How can a small protein grip a surface where exposed backbone and hydrophobic side chains lie among positively charged lysines and arginines? This site on Ribonuclease P protein component 1 poses that problem for an 87-residue minibinder. All structures and binding outcomes here are computed, and none has been checked by experiment.

Target sequence: MITPQNVFRHEFIGLNVEVINSKHEKFIGIKGIIIDETRNTIRVDTGKNEKLIPKSDVVFLFTLPQGEKVSIDGKVITARPEDRIKKKFTKIR

Starting binder: HEPPGKESIRVIIPRPGGVMLTIFMDMFLDENGEKLVVNIKYRVRRGSRVEEKLERLEYGLDEDIDLYELFDHAMSRAEELEREFLQ

Predicted starting complex, target first:
């Protein structure tokens, strides 16, 4: 069962998602079901079309089956589930 | 002008009785670039009544954050705040 604690370990395919913020206004408001995920992107079926969304440029809102909502800056999830359980920051010089 | 490297997570958890738990996490490198910081705010709300607590966690650059353990910790602390709120 997917929960807020384990959302980072789960593949995102099948989850409801909405883009709630982005520096690229065209992504804001895209909503649907995730149908594919790569290291740097997710693909969302909006019911009318498919949208390919770069993870690092947006803030996602996931709605979990039991009603919890998790808002995640896409930079946190720039990897597939098997690679993203450990989080590092790189110092920028 | 936005500082680079800050990453935010919000967890919103509806609870029985009109109670809402919210966890805000901001993750960033400290001002000297020597530590990874996680600032956490816990909020419990019911109607107009709100209580909050703050927590700061620090990690060395040679440490990896286990996100499952971080979220499990944060969920436990939020539940403690909820219990205090409901007394």
């Amino acid at each position: 069962m997917i929960t807020p604690q384990n959302v980072f370990r789960h593949e995102f395919i099948g989850l409801n998602v909405e883009v709630i913020n982005s520096k690229h206004e065209k992504f804001i408001g895209i909503k649907g079901i995730i149908i594919d995920e790569t290291r740097n992107t997710i693909r969302v079926d909006t019911g009318k079309n498919e949208k390919l969304i770069p993870k690092s440029d947006v803030v996602f809102l996931f709605t979990l089956p039991q009603g919890e909502k998790v808002s995640i800056d896409g930079k946190v999830i720039t990897a597939r589930p098997e690679d993203r359980i450990k989080k590092k920051f790189t110092k920028i010089r | 002008h936005e500082p680079p490297g800050k990453e935010s997570i919000r967890v919103i958890i509806p609870r029985p009785g009109g109670v809402m738990l919210t966890i805000f996490m901001d993750m960033f490198l400290d001002e000297n670039g020597e530590k990874l910081v996680v600032n956490i705010k816990y909020r419990v709300r019911r109607g107009s009544r709100v209580e909050e607590k703050l927590e700061r966690l620090e990690y060395g650059l040679d440490e990896d954050i286990d996100l499952y353990e971080l979220f499990d910790h944060a969920m436990s602390r939020a539940e403690e705040l909820e219990r205090e709120f409901l007394q």

The binder's first strand pairs with the target's backbone at K69, S71 and D73. Its second and third strands meet target F89, while its first helix and the preceding loop reach target F8, R9 and the lysines K86 to K88. Every substitution is made in the binder and judged against the baseline, the best design so far.

## Trial 1

Problem: By your best estimate, do M27→F and Y68→V together strengthen, weaken or preserve binding?

Solution: They weaken it, by this estimate. In the baseline, M27 on the second strand touches target F89, and helix residue Y68 lies against target Q5, N6 and R9. The variant has no reliable modelled pose, so the contacts cannot show which substitution is responsible.

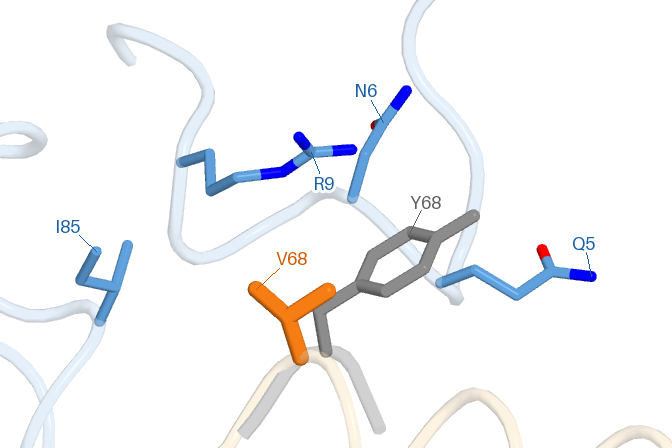
Y68→V near target Q5, N6, R9 and I85, with the old side chain gray, the new one orange and target residues blue. Only one of the repeated predictions is pictured each time, with dashes for its possible hydrogen bonds; the discussion ignores those that don't recur across predictions.

## Trial 2

Problem: Your budget covers only variants that improve binding. Does I65→Q with L67→Y qualify?

Solution: It doesn't; predicted binding is flat. In the helix, Y67 keeps leucine's contacts with target F8 and K87 and adds V76 and F89. Loop residue 65 loses its backbone hydrogen bond to target K87 but reaches F89, and binder D66 gains a salt bridge to target R9. The gains and loss may cancel.

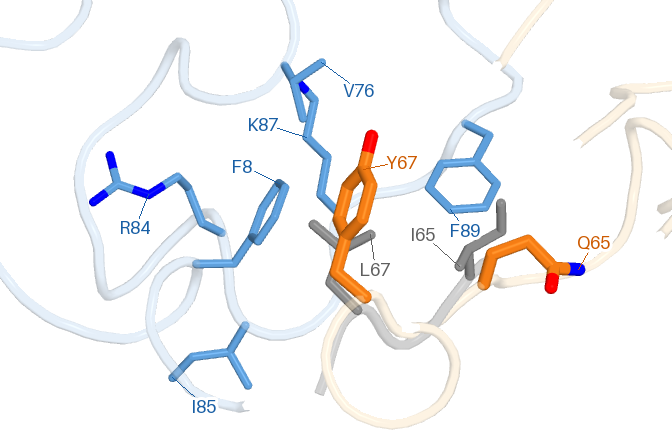
L67→Y and I65→Q with target F8, V76, R84, I85, K87 and F89.

## Trial 3

Problem: Evaluate the effect of E7→N on affinity.

Solution: Predicted affinity decreases. E7, on the first strand, forms a salt bridge with target K87 and rests against K75, V76 and F89. The shorter, neutral asparagine cannot form that bridge, a plausible cost, although the variant's placement is uncertain.

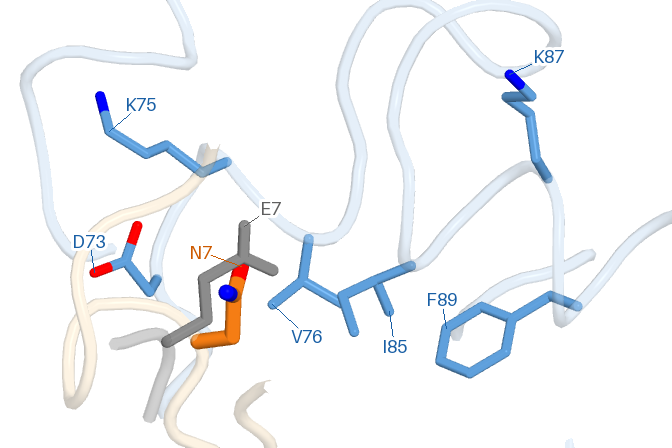
E7→N with target D73, K75, V76, I85, K87 and F89.

## Trial 4

Problem: Is I12→F an upgrade over the baseline?

Solution: Yes, it is a predicted upgrade, and F12 is carried forward. This first-strand position keeps its backbone hydrogen bond to target K69 and now also packs against that residue. The ring probably suits lysine's long hydrocarbon stem, outweighing a lost contact between binder F71 and target Q5.

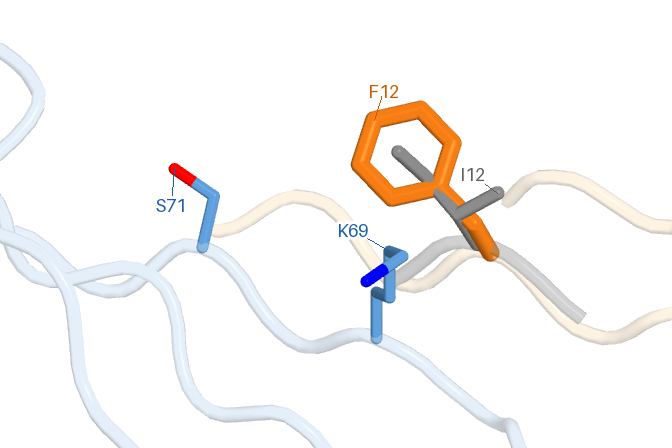
I12→F beside target K69 and S71.

## Trial 5

Problem: What would you expect F12→W with I13→N to do to binding, if anything?

Solution: They are expected to weaken it greatly. In the baseline, these strand neighbours touch target K69 and E68, respectively. Tryptophan may be too bulky, or asparagine may support the strand less well than isoleucine, but no dependable structure emerges to decide the matter.

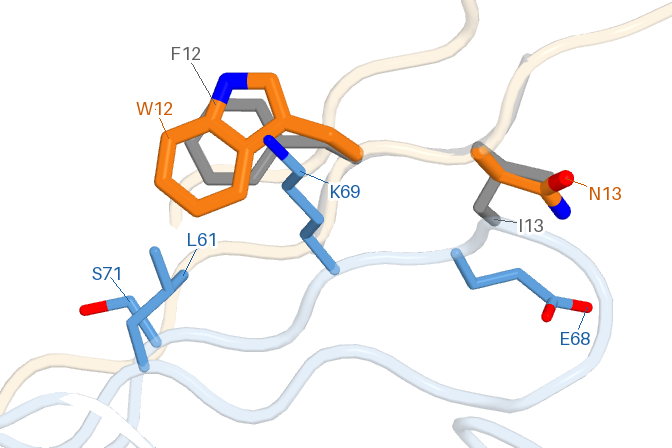
F12→W and I13→N with target L61, E68, K69 and S71.

## Trial 6

Problem: Would a variant with E7→K and R10→W bind more weakly than the baseline, or more strongly?

Solution: More weakly, the prediction says. W10 retains arginine's backbone pairing and packing with target S71. K7 still touches target K75 and V76 but loses the salt bridge to K87, and binder I9 slips off target V76. Placing a positive charge among lysines is a likely penalty, though it is not tested alone.

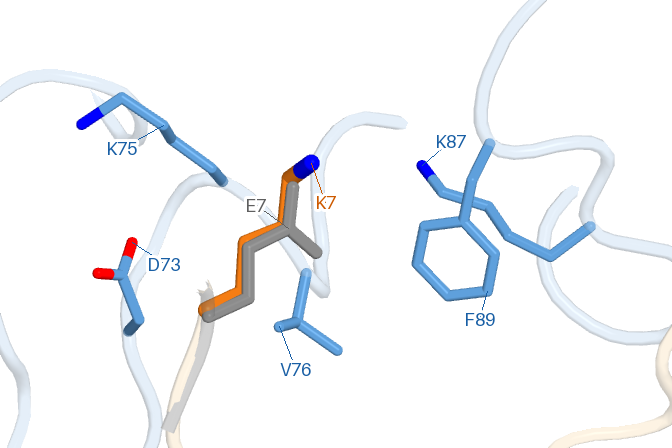
E7→K with target D73, K75, V76, K87 and F89.

## Trial 7

Problem: Estimate whether L36→Y with M75→T strengthens, weakens or preserves binding.

Solution: The pair preserves it, by this estimate. Y36 on the third strand adds a hydrogen bond to the backbone of target F89, and T75 in the helix adds one to target Q5. Some packing is gained elsewhere, but binder I9 loses target F8. New hydrogen bonds may bring little when they replace bonds to water.

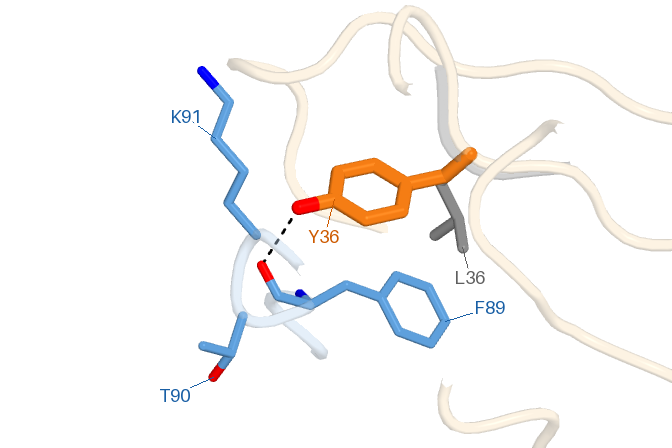
L36→Y beside target F89, T90 and K91.

## Trial 8

Problem: Only variants that improve binding earn a place. Does E7→D with L36→V qualify?

Solution: It doesn't; predicted binding drops sharply. Both side chains shorten, which could pull the acid at position 7 away from target K87 and position 36 away from target F89. The modelled complex is too uncertain to confirm either idea.

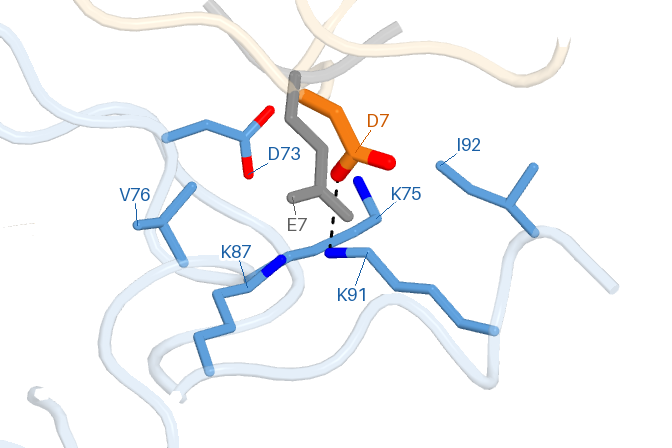
E7→D with target D73, K75, V76, K87, K91 and I92.

## Trial 9

Problem: Assess how F71→Y affects affinity for the target.

Solution: Computed affinity decreases steeply. F71 in the helix sits against target F8, and tyrosine differs only by a hydroxyl. That group may lack room or a hydrogen-bond partner in this hydrophobic spot, though the variant gives no trustworthy pose to inspect.

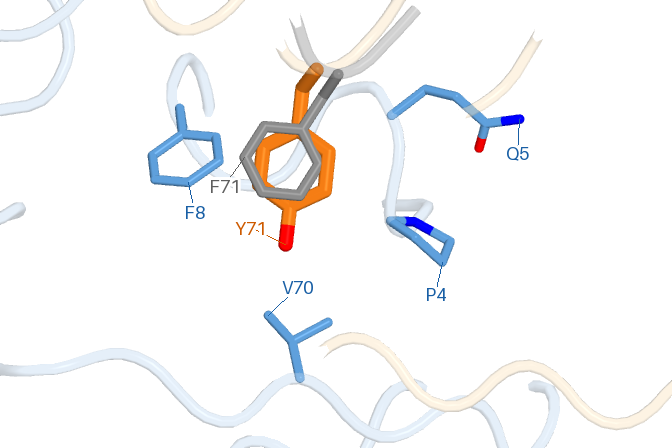
F71→Y among target P4, Q5, F8 and V70.

## Trial 10

Problem: Is R10→Y with D64→Q an upgrade over the baseline?

Solution: No, it is a predicted sideways move. Y10 keeps the backbone bond to target S71 but loses the packing there. In the loop, Q64 still touches target K86 while giving up the salt bridge to K88, which suggests that this bridge is dispensable here.

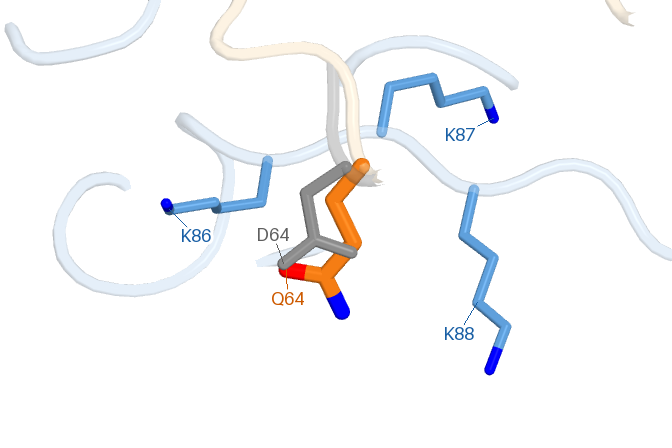
D64→Q beside target K86, K87 and K88.

## Trial 11

Problem: What, if anything, should R10→E and D64→E do to binding strength?

Solution: They are predicted to weaken it. E10 keeps only its backbone bond to target S71. E64 retains the salt bridge to target K88 but leaves K86, and binder L67 loses target K87. Extra negative charge apparently does not make up for the lost packing, even against a basic surface.

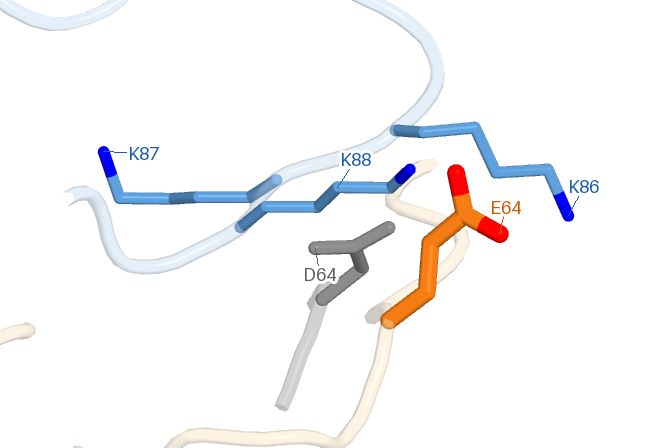
D64→E beside target K86, K87 and K88.

## Trial 12

Problem: Would L29→S with D64→L make binding weaker or stronger?

Solution: Far weaker, by prediction, and the binder cannot be placed with confidence. Serine removes the second-strand leucine that covers target F89, while L64 puts a hydrophobic group where aspartate meets target K86 and K88. Either change could be costly.

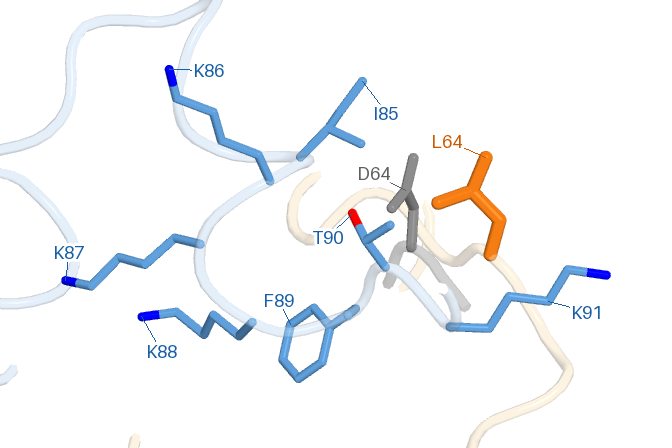
D64→L with the target stretch from I85 to K91.

## Trial 13

Problem: What is your best estimate for E7→V: is binding strengthened, weakened or preserved?

Solution: Preserved, by this estimate. The salt bridge to target K87 disappears, as do backbone bonds from binder I65 and L67 to the target loop. However, V7 touches target V76 and I92, and binder M75 reaches target P4. Hydrophobic packing may compensate in a way that asparagine does not.

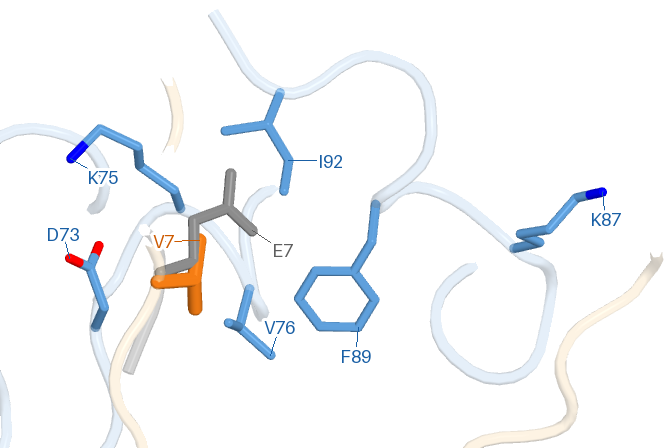
E7→V with target D73, K75, V76, K87, F89 and I92.

## Trial 14

Problem: You can afford only variants that bind better. Does L36→Q with L61→M qualify?

Solution: It qualifies; predicted binding goes up, and both substitutions enter the baseline. Q36 trades packing against target F89 for a hydrogen bond to its backbone. Binder loop residue 61, which only grazes F89 as leucine, lies against target K91 as methionine. Binder P4, E7 and I65 also gain contacts with target I92, D73 and K87, respectively. This trial alone cannot divide the credit.

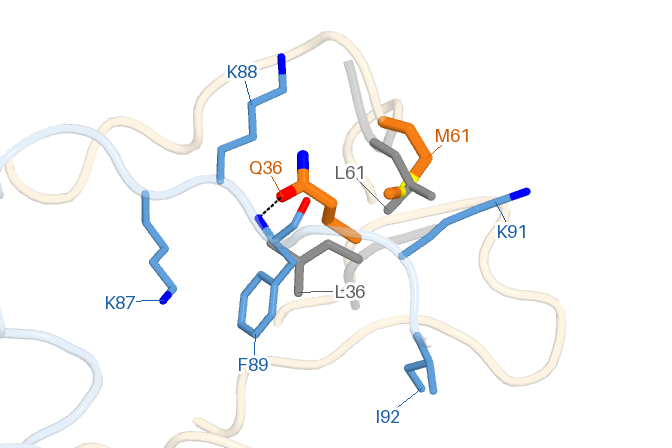
L36→Q and L61→M with target K87, K88, F89, K91 and I92.

## Trial 15

Problem: Evaluate the combined effect of D66→N and L67→K on affinity.

Solution: Modelled affinity decreases greatly. Loop residue 66 loses its salt bridge to target K86. K67 gains a hydrogen bond to the backbone of target R84, but loses K87 and brings a charge against hydrophobic F8 and I85. Binder E7 also sheds packing. Both substitutions make the binder more positive, which probably suits this basic region poorly.

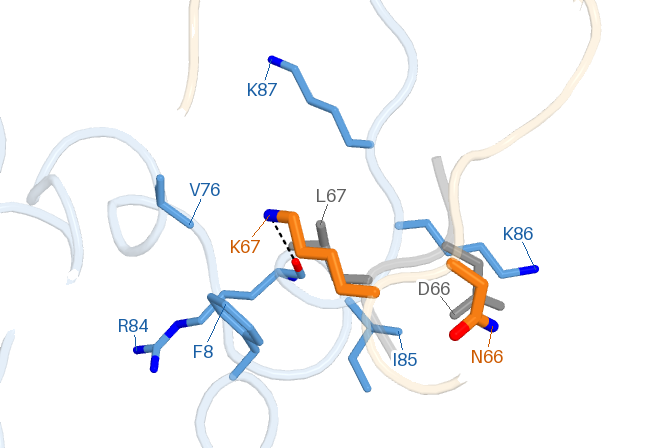
L67→K and D66→N with target F8, V76, R84, I85, K86 and K87.

## Trial 16

Problem: Is the reversal M61→L an upgrade over the baseline?

Solution: No, it is computed to be a sideways move, so M61 stays. Leucine only brushes target K88 and K91, and binder P4 and D66 lose packing against target I92 and K86. Since methionine seems dispensable, Q36 is the likelier source of the gain in trial 14.

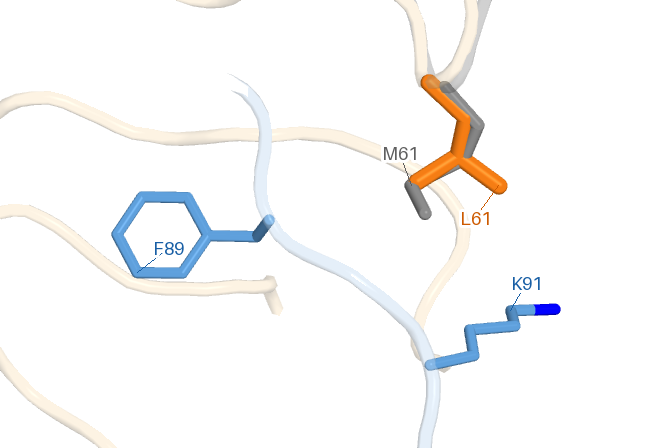
M61→L near target F89 and K91.

## Trial 17

Problem: What would you expect the binder substitution P4→A to do to binding?

Solution: Probably nothing, according to the prediction. This loop proline touches target I92, whereas alanine makes no lasting contact with the target. The interaction appears to be peripheral.

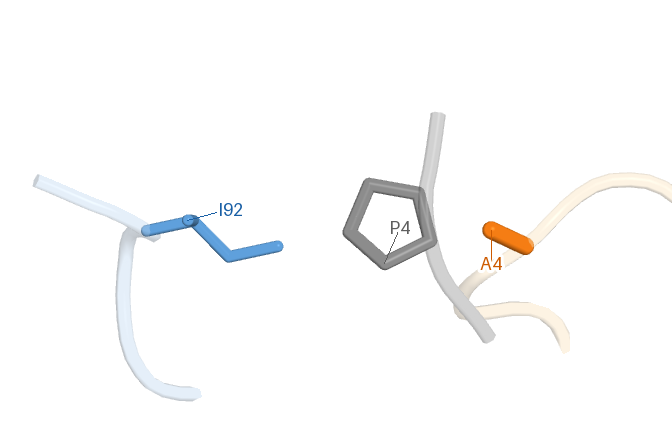
Binder P4→A near target I92.

## Trial 18

Problem: Would a variant with Y68→D and F71→M bind more weakly than the baseline, or more strongly?

Solution: Far more strongly, by prediction, and both helix substitutions are kept. D68 gives up tyrosine's contacts with target Q5 and N6, stays against R9 and I85, and forms a salt bridge with R9. M71 leaves target Q5 but still touches target P4 and F8. Binder D64 gains a salt bridge to target K88, while binder I9 loses target I72. Charge pairing and a flexible hydrophobic side chain may both help, but neither is tested alone.

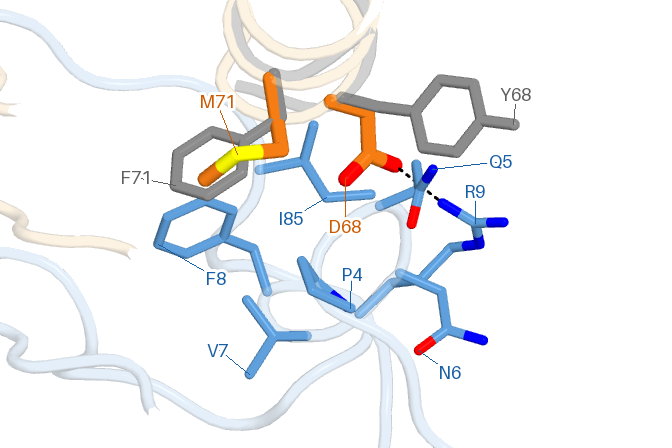
Y68→D and F71→M with target P4, Q5, N6, V7, F8, R9 and I85.

## The overall best design

The best design carries I12→F, L36→Q, L61→M, Y68→D and F71→M. It is predicted to bind far better than the start, with a confidently modelled interface.

Final binder: HEPPGKESIRVFIPRPGGVMLTIFMDMFLDENGEKQVVNIKYRVRRGSRVEEKLERLEYGMDEDIDLDELMDHAMSRAEELEREFLQ

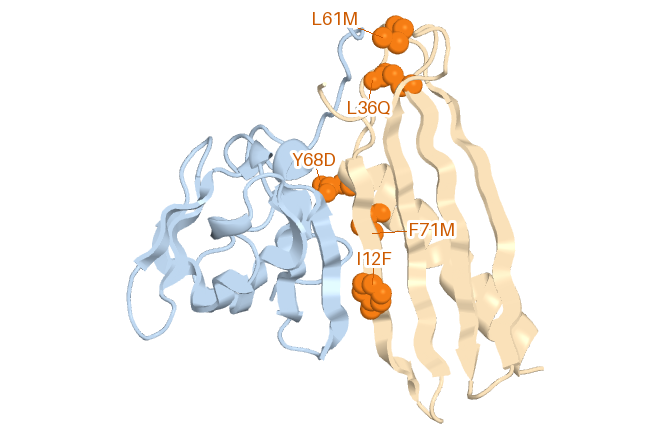
The whole final complex, with the target pale blue, the binder pale orange and side chains that differ from the start as orange spheres.

## What this target wants

The predictions favor a binder strand whose backbone pairs with the target through positions 8, 10 and 12, with phenylalanine at 12 against target K69. Position 7 suits glutamate, which reaches target K87, although valine does about as well. Around target F89, the favored design has hydrophobic M27 and L29, with Q36 bonding to the target's backbone.

In the binder's loop and helix, the predictions favor acids at 64, 66 and 68 facing target K88, K86 and R9, beside nonpolar L67 and M71 on target F8. Binder positions 4 and 61 appear tolerant, and 64 can accept glutamine, at least alongside Y10.

The clearest choices to avoid are tyrosine at 71 and asparagine at 7. With less certainty, because they come in pairs, the predictions also disfavor added positive charge at 7 or 67, a shortened acid at 7, and small polar replacements for binder I13 or L29.